How do you get a small protein to hold on to helices whose greasy side chains lie right beside histidines and charged groups? Covering hydrocarbon is favorable, but any polar group that loses its water needs a new partner. That is the problem posed by our target, an ImmA/IrrE family metallo-endopeptidase from Ligilactobacillus.

Here is the target: MENVKVAGIEYKVQVKELVDNDPNTYGSCVYHDAHIEIRKGLSRERTEQTFVHELMHATIFEAGYRGDEYEELVERLSVVLHQVIKENDLPRLLEQVAEQG

And here is our starting minibinder, 72 residues long: MSEETAERLEERGAELLERFKEENPDLSEEQKLEALANSAGAVLLAILRGAPSVEALDMEALYEEVKEGVFN

The structures and outcomes are all computed rather than measured, so take every effect on binding as a prediction. We compare each variant with the best design so far, the current lead.

## E10R+L45M

Following E10R+L45M, the binder is predicted to bind far less tightly. In the starting design, Glu10 on helix 1 rests against the target's Ser78, and Leu45 on helix 2 against its Glu48, Gln49 and Val52. The variant has no reliable bound structure, so we can't tell which mutation is responsible. We keep the starting design.

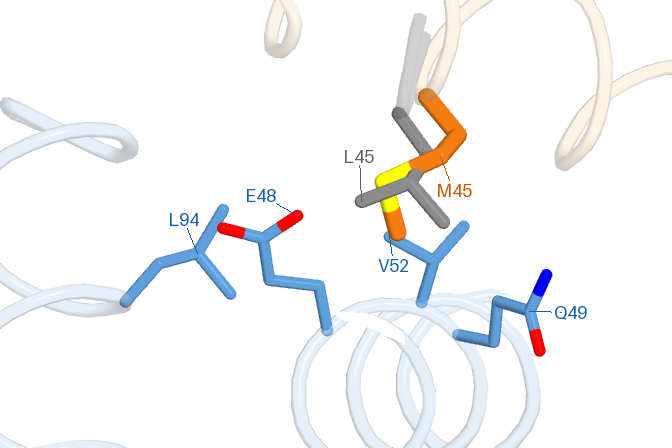
L45M near target Glu48, Gln49 and Val52, with the old side chain gray, the new one orange and target residues blue. Each close-up shows one of several predicted models, with close polar atoms joined by dashes; the text goes by what most predictions agree on, which may be fewer bonds.

## A6I+E10N

Under A6I+E10N, predicted binding is better. Ile6 meets the target's His82 and Ile85, as alanine does, and Asn10 stays against its Ser78. The binder's Glu3 also gains a hydrogen bond to that histidine. Extra hydrocarbon at position 6 may help, as may removing a charge at 10. Both mutations go into the current lead.

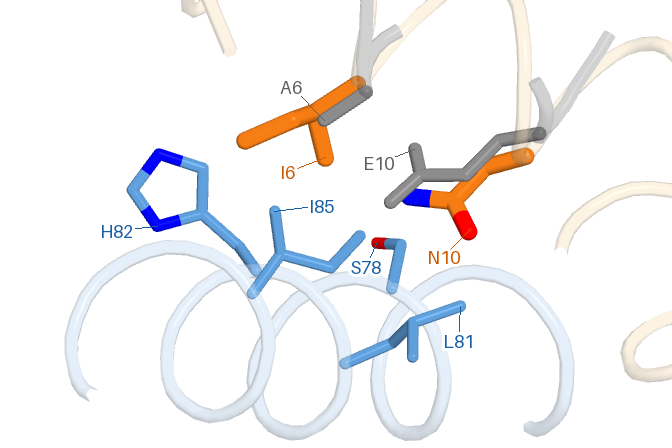
A6I+E10N with target Ser78, Leu81, His82 and Ile85.

## A14I+R49Y

As long as A14I+R49Y is included, we expect the binder to fall far behind the current lead. Ile14 makes fuller contact with the target's Val74. But Arg49 offers a salt bridge to target Glu48 and a hydrogen bond to the backbone of target Glu45, and tyrosine gives up both. Its neutral hydrogen bond to Glu48 may be poor compensation.

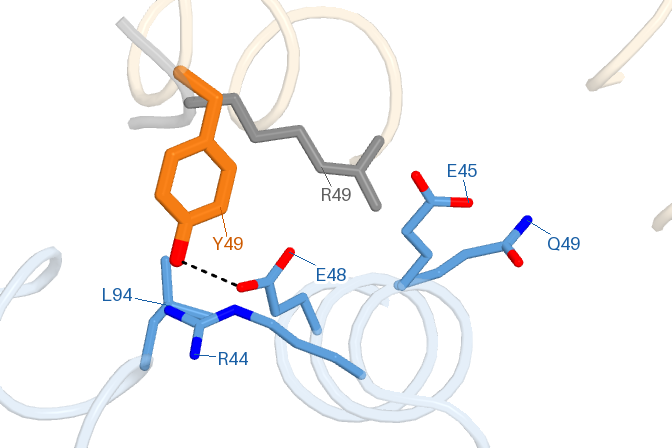
R49Y beside target Glu45, Glu48 and Leu94.

## E34Q+R49N

With E34Q+R49N, the modelled grip is much worse. In the current lead, Glu34 hydrogen-bonds to the target's His53 and His57. Here both it and Arg49 become neutral amides, plausibly weakening two polar anchors at once, though we have no dependable structure to check.

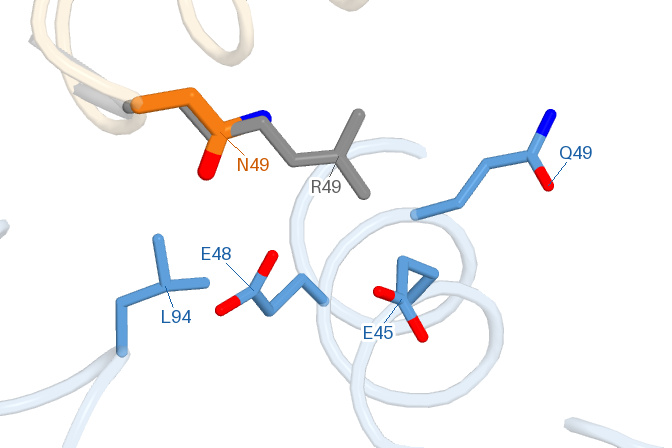
R49N overlaid on the earlier pose, near target Glu45 and Glu48.

## E34L+G41R

The E34L+G41R form is predicted to grip far less tightly, and it can't be placed with confidence. Leucine cannot hydrogen-bond to the target histidines. Meanwhile, the binder's Gly41 only grazes target Val52 and Met56, so arginine may force bulk and charge against a nonpolar patch.

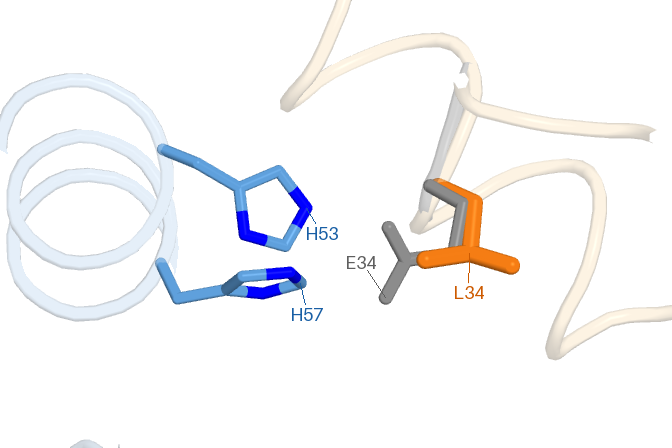
E34L overlaid on the earlier pose, facing target His53 and His57.

## E3L+G41L

Relative to the current lead, E3L+G41L probably binds far worse, according to the prediction. Leu3 can't keep the hydrogen bond to target His82. Leu41 is suitably greasy, but helices often approach closely at a glycine, and there may be no room. Without a trustworthy pose, that remains a guess.

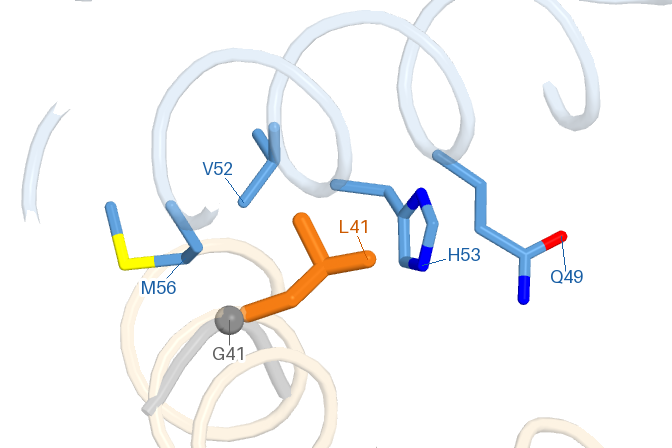
G41L overlaid on the earlier pose, near target Val52, His53 and Met56.

## L9Y+L44V

Following L9Y+L44V, we expect weaker binding. Leu9 only brushes the target, and Tyr9 finds no lasting partner. Shortening residue 44 moves its contacts from target Ile85 and Leu90 to Val52, Met56 and Leu81. The binder also loses its Met1 contact and Glu3 hydrogen bond, which suggests that its N-terminal end loosens.

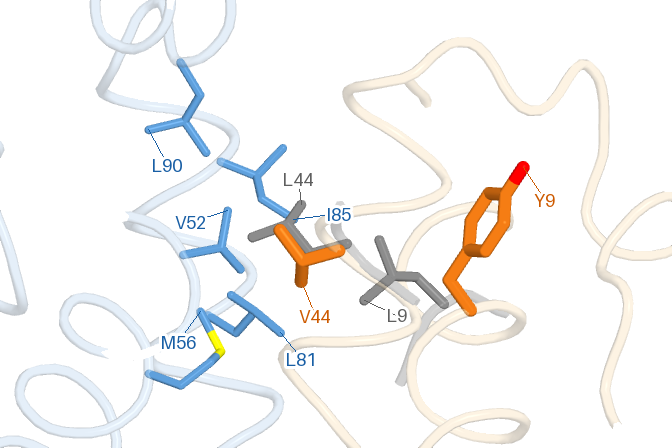
L9Y+L44V with target Val52, Met56, Leu81, Ile85 and Leu90.

## R8E+R49S

Under R8E+R49S, computed binding is far worse. Binder position 8 makes no steady target contact either way. Ser49, however, scarcely reaches target Glu48, and arginine's salt bridge and backbone hydrogen bond are gone. That is the likelier cause, although the charge reversal at 8 could matter indirectly.

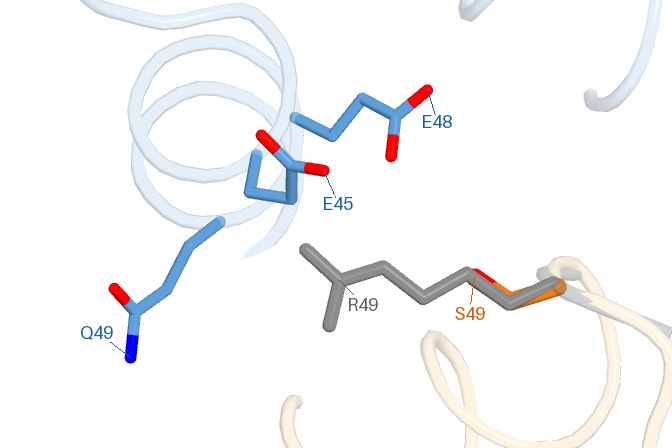
R49S beside target Glu45, Glu48 and Gln49.

## E34W+L44P

With E34W+L44P included, the binder is predicted to trail the current lead badly, and no convincing complex emerges. Tryptophan puts a bulky ring where a carboxylate meets the target histidines. Proline replaces a leucine that touches target Ile85 and Leu90 and, lacking a backbone NH, may also distort helix 2.

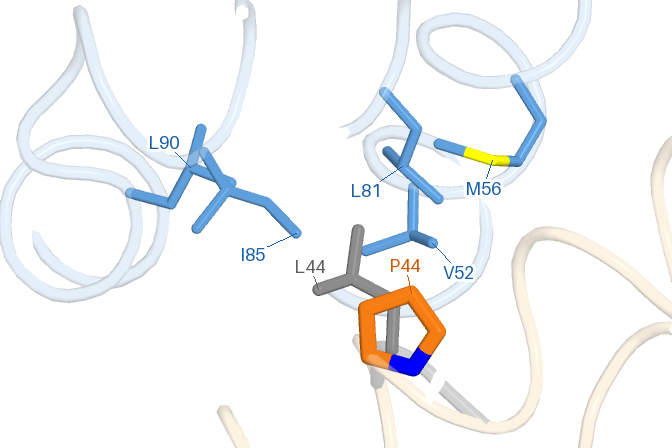
L44P overlaid on the earlier pose, near target Ile85 and Leu90.

## E34D+A37L

With E34D+A37L, the predicted grip is much worse. Ala37 touches only target His57, while Leu37 adds His53, Met56 and Ile60. Yet Asp34 loses the hydrogen bonds to both histidines, despite keeping the charge. It may be too short, or the leucine may crowd it out.

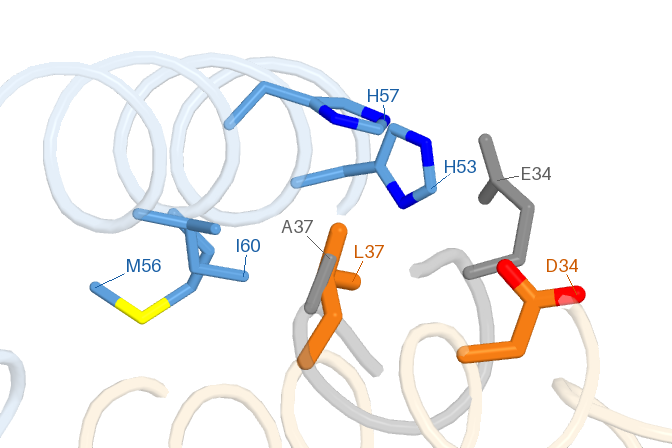
E34D+A37L with target His53, Met56, His57 and Ile60.

## E3K+I6Y

The E3K+I6Y form is expected to hold far less tightly. Lysine reverses the charge beside target His82, and tyrosine may overfill the spot where Ile6 meets that histidine and target Ile85. The bound arrangement is too uncertain to settle it.

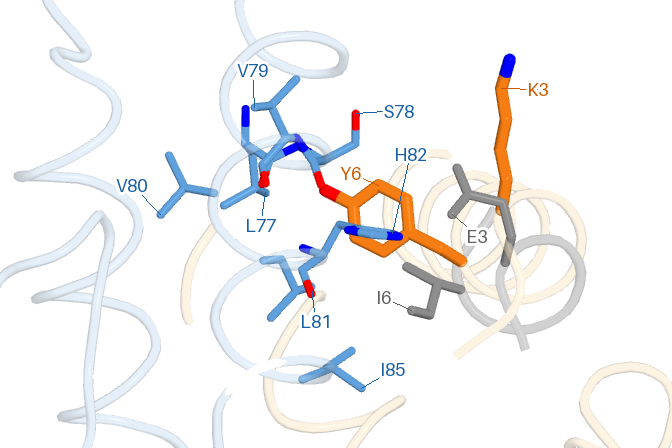
E3K+I6Y overlaid on the earlier pose, near target Leu81, His82 and Ile85.

## E3D+L17F

Relative to the current lead, E3D+L17F is predicted to bind better. Asp3 keeps the hydrogen bond to target His82 and adds a salt bridge to Lys86. Phe17 spans target Tyr70 and Val74, where leucine meets just the tyrosine. The binder's Asn10 and Glu29 also gain hydrogen bonds, to the target's Ser78 backbone and Tyr70 respectively. Either mutation could drive the gain, and we carry both forward.

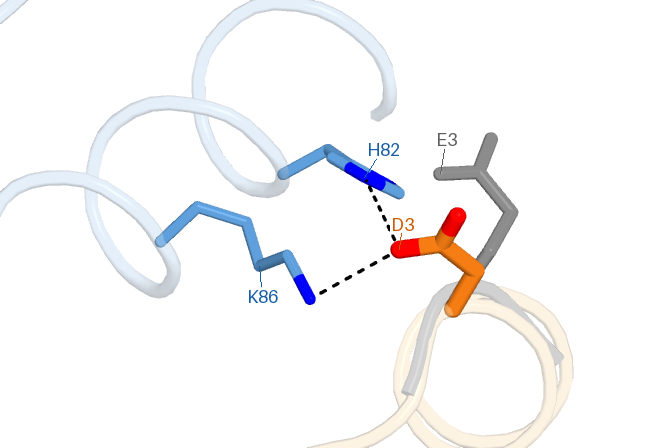
E3D with target His82 and Lys86.

## D3E+N38Y

Following D3E+N38Y, the binder is computed to bind far less tightly, with no well-defined pose. The binder's Asn38 hydrogen-bonds to target His53, and a tyrosine may not fit there. Since earlier leads tolerate Glu3, suspicion falls on Tyr38, though giving up Asp3 may contribute.

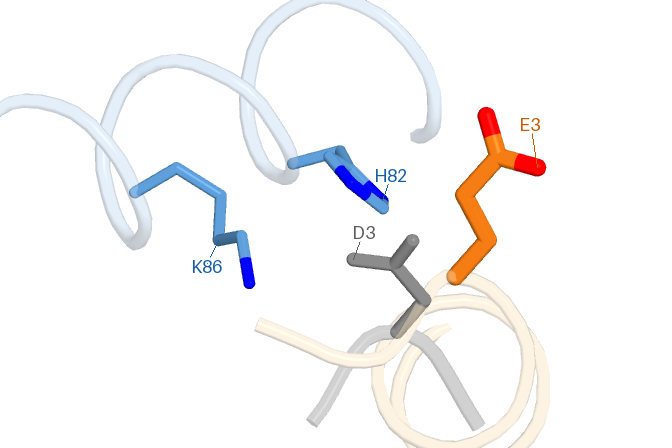
D3E overlaid on the earlier pose, beside target His82 and Lys86.

## D3Q+N10Y

Under D3Q+N10Y, modelled binding is much worse. Gln3 still hydrogen-bonds to target His82, but has no charge to pair with Lys86. Tyr10 lies against target Val74, Leu77 and Ser78, moving the backbone hydrogen bond from Ser78 to Val74. The lost salt bridge, or the cost of fitting that ring, may outweigh the wider contact.

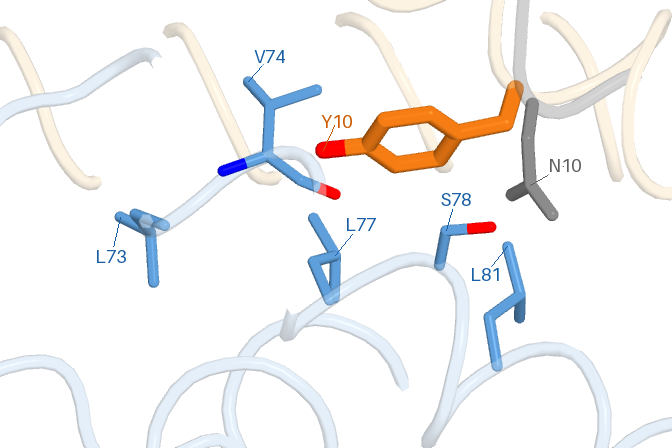
N10Y against target Val74, Leu77 and Ser78.

## A40F

As long as A40F is included, we expect the binder to outbind the current lead. Alanine touches only target Met56, while phenylalanine also reaches Leu77 and Leu81. Filling this hydrophobic space apparently outweighs losing the hydrogen bond from binder Asn38 to target His53. Here we can credit a single mutation, and it joins the current lead.

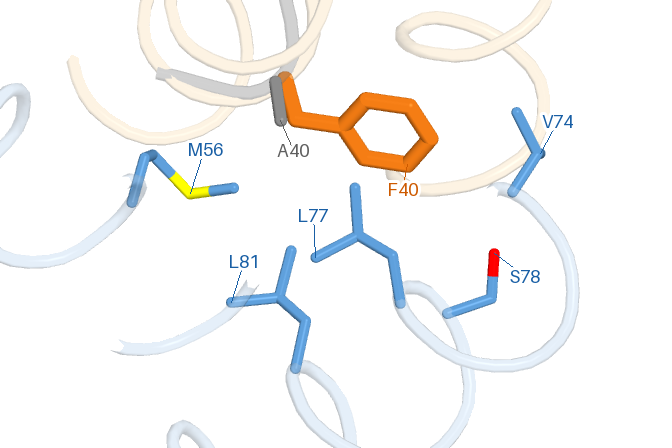
A40F among target Met56, Leu77 and Leu81.

## F17L+A37L

With F17L+A37L, the computed grip is worse. Leu17 retains contact with target Tyr70 and Val74, but the binder's Glu29 loses its hydrogen bonds to target Tyr65 and Tyr70. Leu37 again spreads over the target histidines, and binder Glu34 loses its bond to His53. That fits the idea of crowding, without isolating it.

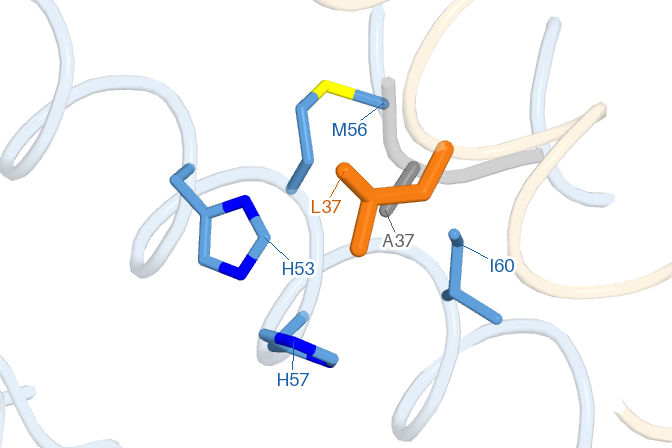
A37L against target His53, Met56, His57 and Ile60.

## E34H+L45H

The E34H+L45H form is predicted to grip less tightly. His45 keeps leucine's neighbors and adds a hydrogen bond to target Glu48, but His34 only skims the target histidines, and binder Phe40 loses target Leu81. New polar contacts, including a salt bridge from binder Arg49 to target Glu45, may cushion the loss.

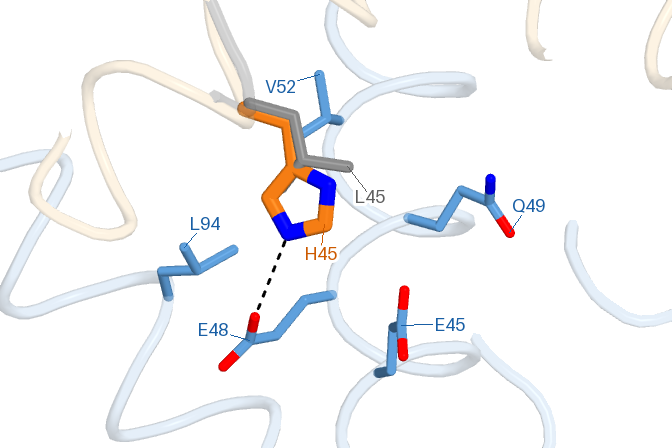
L45H beside target Glu48, Gln49 and Val52.

## L36W+L48M

Relative to the current lead, L36W+L48M is expected to bind far worse. Trp36 keeps target Ile60 and Leu77, loses Leu73, and reaches Met56, Thr59 and Leu81. Met48 gives up target Pro91. Over on helix 1, the binder's Asn10 lets go of target Ser78, so the big ring may be wedging the binder out of position.

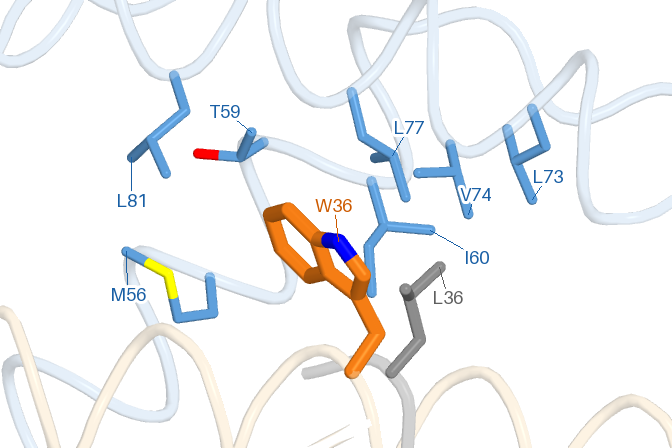
L36W among target Met56, Thr59, Ile60, Leu77 and Leu81.

## F20V+I47L

Following F20V+I47L, the binder is predicted to bind about as tightly as the current lead. Neither position has a steady target partner before or after, which probably explains the tolerance. The current lead stays.

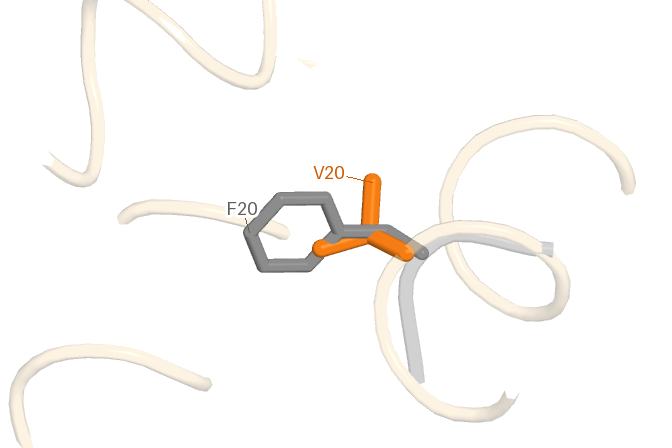
F20V, with no target residue near enough to draw.

## What the predictions favor

The best design carries E3D+A6I+E10N+L17F+A40F and is predicted to bind far better than the start, with a confidently modelled interface.

Here is its sequence: MSDETIERLNERGAELFERFKEENPDLSEEQKLEALANSFGAVLLAILRGAPSVEALDMEALYEEVKEGVFN

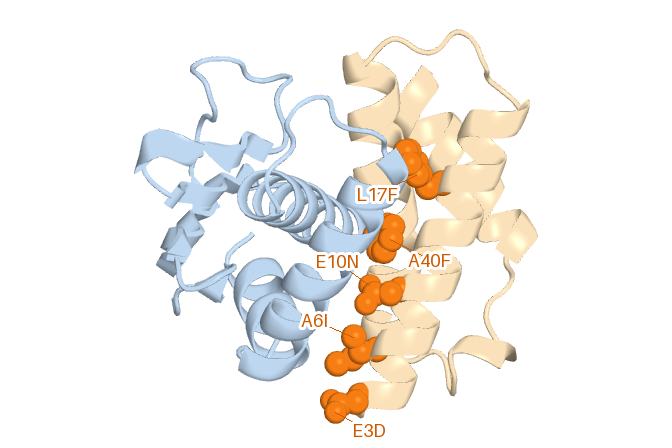
The final complex, with the target pale blue, the binder pale orange and side chains that differ from the start as orange spheres.

So what does this target want? The predictions favor a hydrophobic stripe along binder helix 2: Leu36, Leu44, Leu45 and Leu48, with Phe40 reaching the target's Met56, Leu77 and Leu81. On helix 1, they favor nonpolar Ile6 and Phe17, with a small, neutral Asn10 between them.

They also favor polar groups with both suitable charge and suitable reach: Asp3 for the target's His82 and Lys86, Glu34 for its His53 and His57, and Arg49 for its Glu48 and the backbone of its Glu45.

Most mutations come in pairs, so the cautions are inferences. Avoid trading away those charges, putting proline in helix 2, or adding bulk at binder positions 36, 37, 38 and 41. In these models, a larger side chain pays when the main polar anchors stay in place.